The starting design was a nanobody that sat against a strand and the neighbouring helices of a ParE-like toxin domain, from a bacterial type II toxin-antitoxin system. Every structure and binding outcome here came from prediction, not measurement.

Target sequence: MRLLVTPTFARAVKKLHPRQKVELDEAVRIIAQDPGIGEAKVGDLAGVQVYKLRMANQLCLVAYRVMDADTVKLLMVGPHENFYRDLKRAES

Starting nanobody, numbered sequentially and not by an antibody scheme: QLQLVESGGGLVQAGGSMRLSCAASGSGIVSYSGWHRQAPGKQRELVAAILGAILIYDDSVKGRFTISRDNTKNTVYLQMNSLKVEDTAVYYCARGYYWFTPPNYWGQGTQVTVSS

In silico complex, binder last:
Amino acid sequence: MRLLVTPTFARAVKKLHPRQKVELDEAVRIIAQDPGIGEAKVGDLAGVQVYKLRMANQLCLVAYRVMDADTVKLLMVGPHENFYRDLKRAES
Amino acid sequence: QLQLVESGGGLVQAGGSMRLSCAASGSGIVSYSGWHRQAPGKQRELVAAILGAILIYDDSVKGRFTISRDNTKNTVYLQMNSLKVEDTAVYYCARGYYWFTPPNYWGQGTQVTVSS
């Protein structure tokens, strides 16, 4: 399994607290093992999948694309507030 | 305790290729092996990493760079092809336990300079 990291994802990770980063590491391993686990989005975000998790008791989202059988592209991570607005802006 | 030594850096023309090596010595079991780079005036950034069976790449180096490992030599490689001037940086090898937390062990770095 190959993971690609976008600049948007990398910047979002830098804003996380250390505990959230450990929990994100676990979430990304789950996504890499089962890329179909996220909720498929439609409309402006067609082709994007979103995985929900709690990081330090906050509801957070991880957005990604399944590029092929062996490749996932990580797009964004963060709290639900403004997440889809920011994701649409980064993916435009 | 792991000690990391990079080698293979230097000067190369744009479009060229270069292979970096990171030999580890000492004791310690780690799940993360990575290459990071720092260009002048910029923060250190991930280039490529191995996390167990997962290969990780910055999107900007996809298809040009390949990370690999030789377990018998405890060595991690970065093969860099189709080099661009913007790949110019000090390249650091790193080892640790998690991808998203700071690596526990760092090499001293090797300069890669890509000229046009």
């Amino acid at each position: 399994m190959r993971l690609l990291v976008t600049p948007t994802f990398a910047r979002a990770v830098k804003k996380l607290h250390p505990r959230q980063k450990v929990e994100l590491d676990e979430a990304v391993r789950i996504i890499a093992q089962d890329p179909g686990i996220g909720e498929a989005k439609v409309g402006d975000l067609a082709g994007v999948q979103v995985y929900k998790l709690r990081m330090a008791n906050q509801l957070c989202l991880v957005a990604y694309r399944v590029m092929d059988a062996d490749t996932v592209k990580l797009l964004m991570v963060g709290p639900h507030e403004n997440f889809y607005r920011d994701l649409k802006r980064a993916e435009s | 305790q792991l000690q990391l030594v990079e080698s293979g850096g230097g000067l190369v023309q744009a479009g060229g290729s270069m292979r970096l090596s990171c030999a580890a010595s000492g004791s310690g079991i780690v799940s993360y092996s990575g290459w990071h780079r720092q260009a002048p005036g910029k923060q250190r950034e991930l280039v490529a990493a191995i996390l167990g069976a997962i290969l990780i790449y910055d999107d900007s180096v996809k298809g040009r760079f390949t990370i690999s490992r030789d377990n018998t030599k405890n060595t991690v490689y970065l093969q860099m092809n189709s080099l661009k001037v913007e790949d110019t940086a000090v390249y650091y090898c790193a080892r640790g336990y998690y991808w998203f937390t700071p690596p526990n062990y760092w090499g001293q770095g090797t300069q890669v300079t890509v000229s046009s």

The binder's CDR2 ran alongside the target's first strand, with Leu55, Tyr57 and framework Asp59 making backbone hydrogen bonds to target Met1, Leu3 and Val5. In CDR3, binder Tyr98, Trp99 and Phe100 met the helical face around target Asp25. Each mutant was compared with the template, the best design up to that point.

The first mutant carried Ile56Gln, at a CDR2 position that rested against target Leu3. Its predicted engagement of the target waned. Gln56 held no stable contact, and the backbone bond between binder Leu55 and target Leu3 disappeared, although new bonds formed to target Met1 and Arg29. A polar amide probably suited this hydrophobic spot poorly.

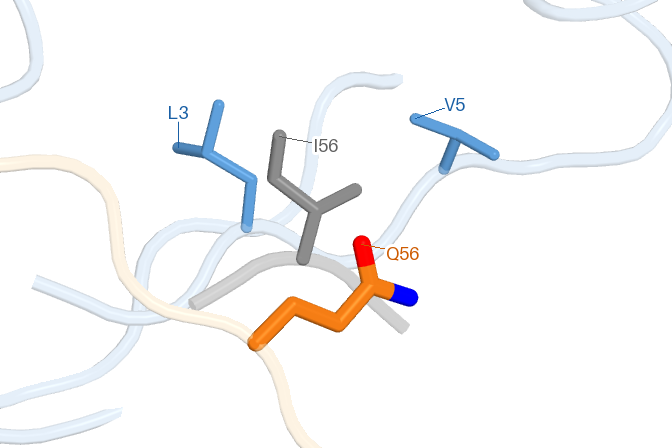
Ile56Gln is shown with target Leu3 and Val5, with the old side chain gray, the new one orange and target residues blue. The close-ups each come from a single predicted structure, whose polar contacts are dashed; the description keeps to bonds found in a majority of the models.

Ile54Gly removed a CDR2 side chain that lay against target Leu3, Arg29 and Ala32. Against the template, this mutant lost on predicted affinity. Gly54 only grazed target Met1, which suggested that the isoleucine had been a useful nonpolar bridge between the target's strand and helix.

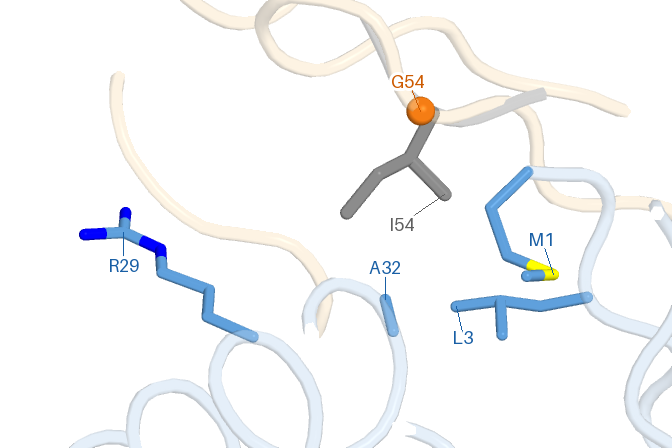
Ile54Gly is shown with target Met1, Leu3, Arg29 and Ala32.

In CDR3, Tyr98Trp enlarged a ring that leaned on target Asp25. Were the binder to take on this edit, the expected result would be a loss of binding. Trp98 kept the Asp25 contact and also reached target Arg29, so the contacts did not explain the decline.

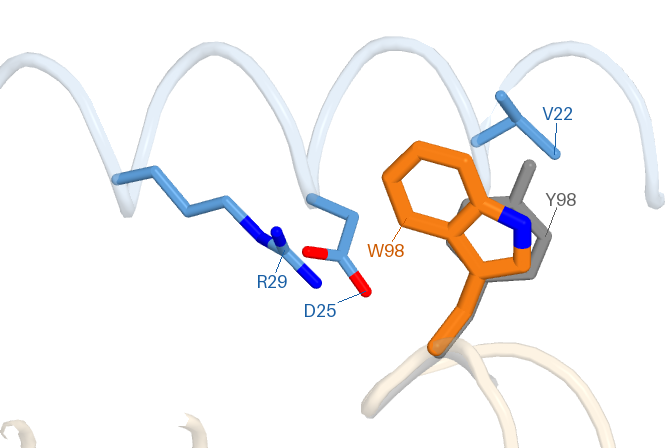
Tyr98Trp appears beside target Val22, Asp25 and Arg29.

Phe100Tyr added a hydroxyl to the CDR3 ring nestled among target Phe9, Val13, Lys21, Leu24, Asp25 and Val28. Modelled engagement weakened. Tyr100 no longer touched Asp25 or Val28, and binder Trp99 lost its backbone hydrogen bond to Asp25. The largely nonpolar pocket may have been unable to house the hydroxyl without shifting the ring.

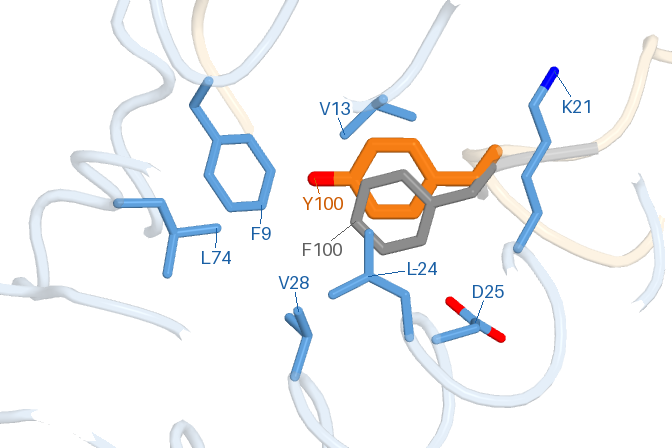
Phe100Tyr is drawn among target Phe9, Val13, Lys21, Leu24, Asp25 and Val28.

Phe100Asp exchanged the ring in that same pocket for a short acid. The mutant lost heavily to the template on computed affinity, and it could not be placed reliably on the target. Aspartate would probably leave the pocket unfilled while bringing a negative charge near target Asp25.

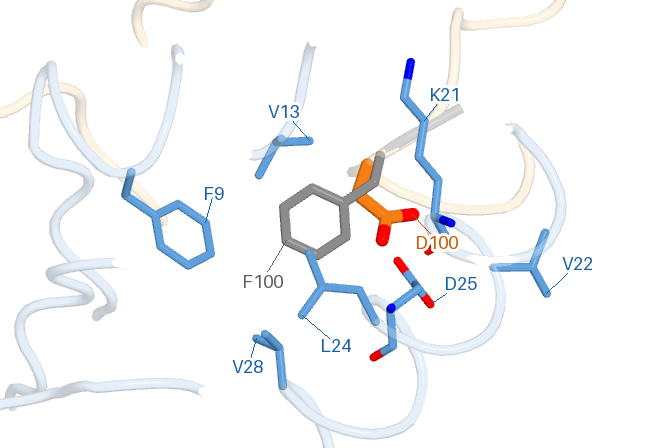
Phe100Asp is laid onto the template's pose, near target Phe9, Val13, Leu24, Asp25 and Val28.

Tyr57Arg altered a CDR2 residue that lay against target Arg2 and paired through its backbone with Leu3 and Val5. The predicted result was a large loss of binding, with no dependable bound arrangement. Although arginine can make the same backbone bonds, its positive charge may have been repelled by target Arg2, against which an aromatic ring can stack.

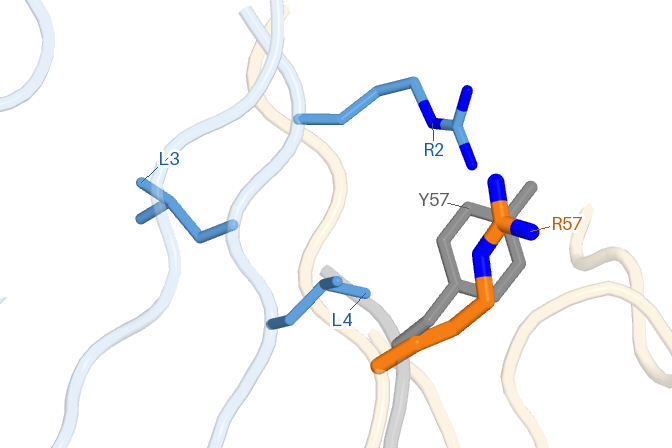
Tyr57Arg is shown with target Arg2, Leu3 and Leu4.

Ile56Glu put an acid in place of the isoleucine touching target Leu3. Predicted engagement fell sharply, and the binder's position became uncertain. Burying a charge against a nonpolar surface generally costs more than burying an amide, which could explain why glutamate fared worse than glutamine.

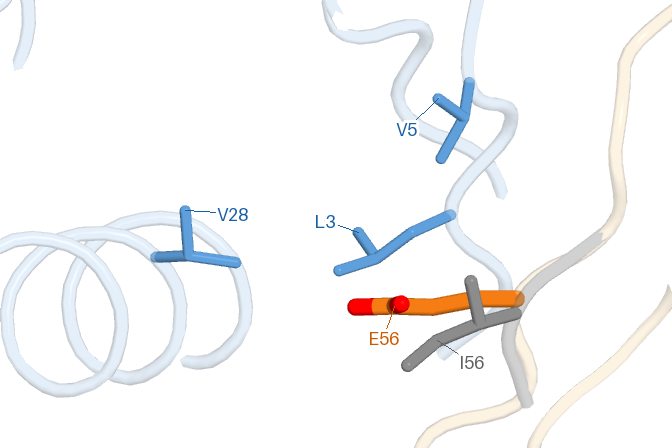
Ile56Glu is laid onto the template's pose beside target Leu3, Val5 and Val28.

Ile56Phe offered the same target leucine a larger, aromatic partner. This mutant fell far behind the template on modelled affinity and yielded no trustworthy complex. Hydrophobicity alone was apparently insufficient here, perhaps because a broad, rigid ring fitted badly beside the paired strands.

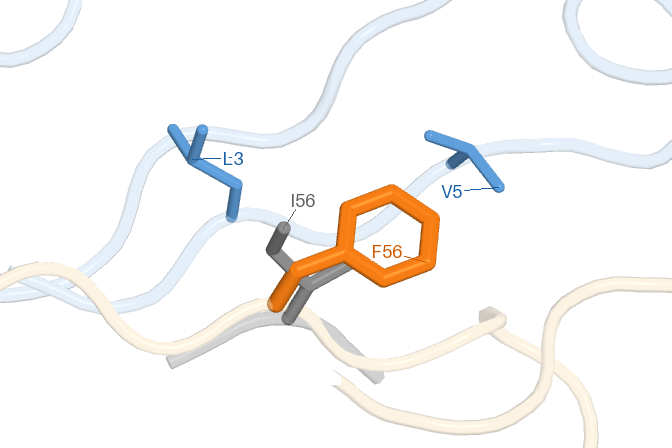
Ile56Phe appears with target Leu3 and Val5.

Ile54Trp placed an indole where isoleucine had touched target Leu3, Arg29 and Ala32. Taking on this edit was predicted to cost a great deal of binding, and no convincing placement emerged. Together with the glycine mutant, this suggested a space that needed filling but had limited room.

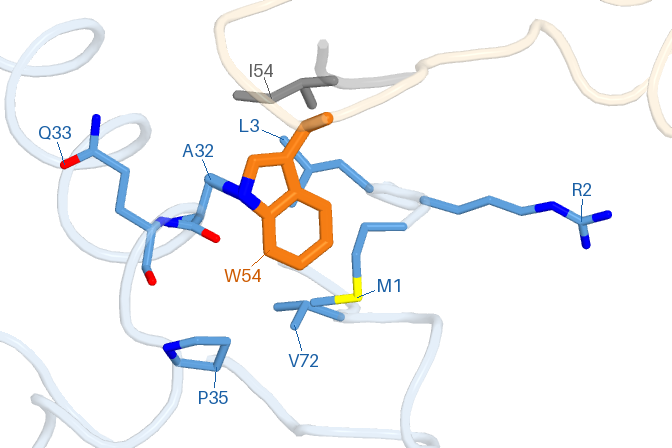
Ile54Trp is drawn with target residues including Met1, Leu3, Ala32 and Gln33.

Trp99Lys replaced a CDR3 residue that contacted target Leu3, Val5, Val28 and Leu74 and made a backbone hydrogen bond to Asp25. Computed engagement dropped steeply, leaving the new contacts unresolved. A charged amine was probably a poor match for this patch of leucines and valines.

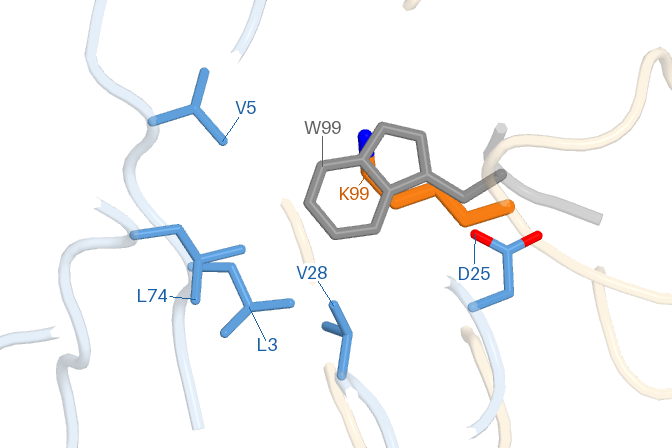
Trp99Lys is shown with target Leu3, Val5, Asp25, Val28 and Leu74.

Trp99Phe set a smaller aromatic ring at the position facing that patch. The mutant won on predicted affinity and became the template. Phe99 lay against target Asp25 and kept the backbone bond to it, but gave up the tryptophan's hydrophobic contacts. Binder Phe100 gained its own backbone bond to Asp25 while losing touch with target Lys21. The smaller ring may have let the loop settle more favorably on the helix without introducing a charge.

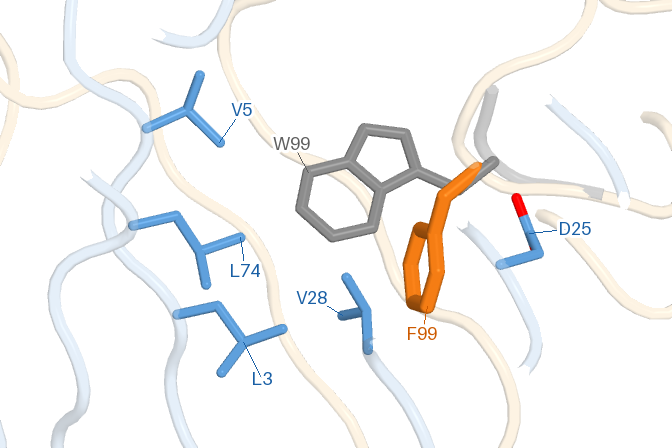
Trp99Phe is shown with target Leu3, Val5, Asp25, Val28 and Leu74.

On the Phe99 template, Thr101Ile changed a CDR3 residue that only brushed target Lys21 and Val22. The expected result was essentially no change in binding, and the edit was not kept. Ile101 made fuller contact with both residues, but extra packing at this seemingly peripheral site appeared to be worth little.

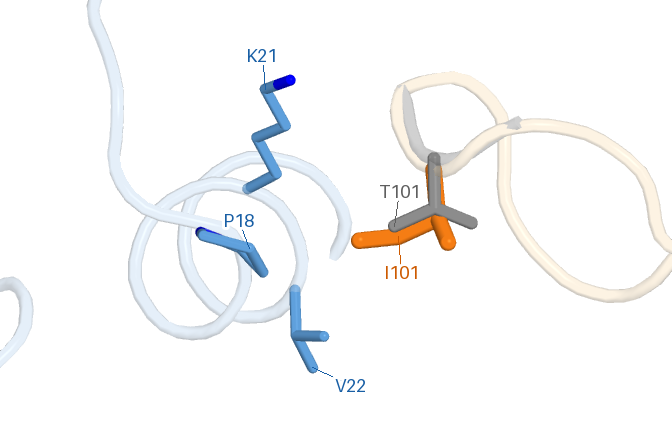
Thr101Ile appears beside target Pro18, Lys21 and Val22.

Ile54Phe introduced a phenyl ring at the CDR2 contact with target Leu3, Arg29 and Ala32. Predicted engagement waned greatly. Phe54 retained Arg29 and Ala32 but traded Leu3 for Met1, and the contacts of binder Phe99 and Phe100 also shifted. As with tryptophan, the ring was probably too bulky for the space next to Leu3.

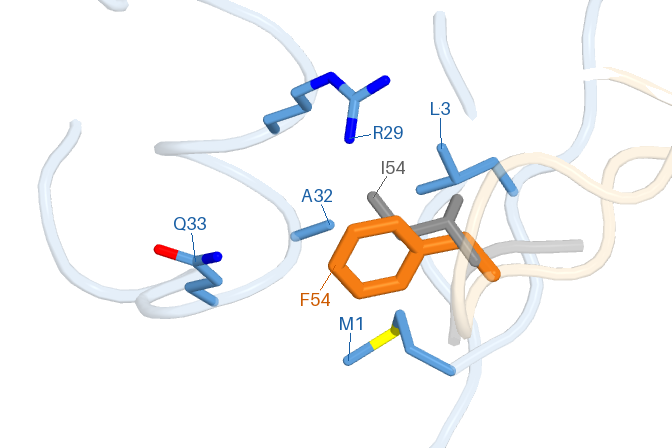
Ile54Phe is drawn with target Met1, Leu3, Arg29, Ala32 and Gln33.

Leu55Gln changed a CDR2 residue that touched target Arg2 and shared backbone bonds with Met1 and Leu3. The mutant beat the template on computed affinity, and the edit was carried forward with Phe99. Gln55 preserved the backbone bonds and dropped the Arg2 contact. No new contact accounted for the gain, though a polar side chain may have been more comfortable near the charged arginine.

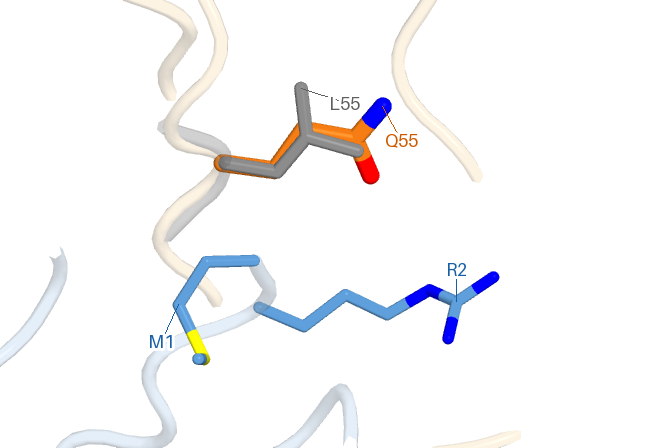
Leu55Gln is shown with target Met1 and Arg2.

With Gln55 and Phe99 in place, Ile56Met swapped the branched side chain on target Leu3 for a longer, unbranched one. The modelled result was an improvement in binding, and this mutant became the template. Met56 reached target Val5 as well as Leu3, and binder Phe100 regained its contact with target Lys21. Methionine probably supplied the nonpolar character that glutamine and glutamate lacked, along with a flexibility unavailable to phenylalanine.

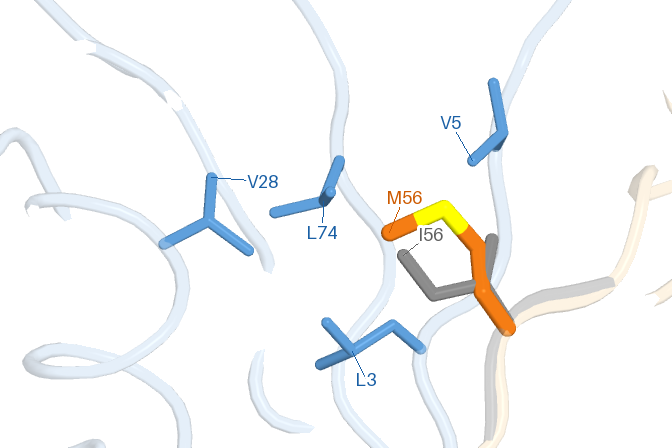
Ile56Met appears with target Leu3, Val5, Val28 and Leu74.

Ala53Gly removed the methyl group from a CDR2 residue whose backbone, in this template, bonded to that of target Met1. Predicted engagement persisted about unchanged, and the template kept alanine. Gly53 lost the bond and only skimmed Met1, suggesting that this end of the strand pairing contributed little.

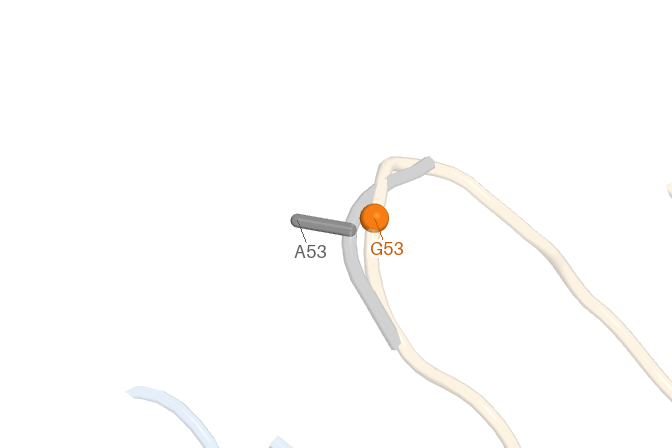
Ala53Gly is shown with no target residue close enough to be drawn.

Met56Phe put a ring in place of the methionine lying across target Leu3 and Val5. Against the template, the mutant lost by a wide margin on predicted affinity. Phe56 kept Leu3 and touched target Val28 instead of Val5. Phenylalanine had thus fared badly here in both backgrounds, which pointed to a mismatch of shape.

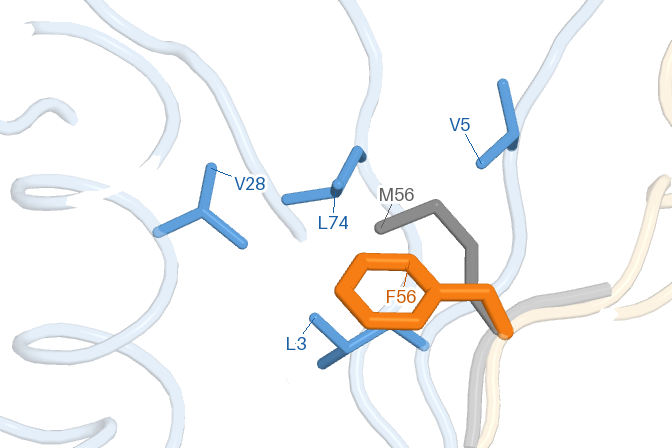
Met56Phe is drawn with target Leu3, Val5, Val28 and Leu74.

The best design overall combined Leu55Gln, Ile56Met and Trp99Phe. It ranked far above the starting design in predicted binding, and its interface was modelled with confidence.

Final sequence: QLQLVESGGGLVQAGGSMRLSCAASGSGIVSYSGWHRQAPGKQRELVAAILGAIQMYDDSVKGRFTISRDNTKNTVYLQMNSLKVEDTAVYYCARGYYFFTPPNYWGQGTQVTVSS

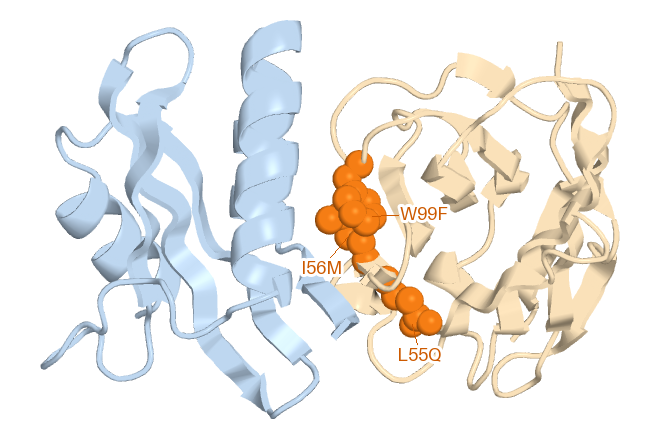
The whole final complex is shown with the target pale blue, the binder pale orange and the side chains that differ from the start as orange spheres.

For this target, the predictions favored a binder that paired its CDR2 backbone with target Met1, Leu3 and Val5 and anchored its CDR3 backbone on target Asp25. In CDR2, they preferred a medium-sized aliphatic side chain at position 54 (isoleucine), polar glutamine over leucine at 55, flexible nonpolar methionine at 56, and tyrosine over arginine at 57, beside target Arg2. In CDR3, they preferred tyrosine at 98 and phenylalanine at 99 to the larger tryptophan, and a plain phenyl ring at 100 for the pocket lined by target Phe9, Val13, Leu24 and Val28. The framework added a salt bridge from binder Asp59 to target Lys73 and a hydrogen bond from binder Gln43 to target Lys14, though neither position was varied. The edits tried at binder positions 53 and 101 made little difference. The predictions disfavored glycine at 54, glutamine at 56 and a ring hydroxyl at 100, and weighed most heavily against aromatic bulk at 54 or 56 and the charged side chains tried at 56, 57, 99 and 100.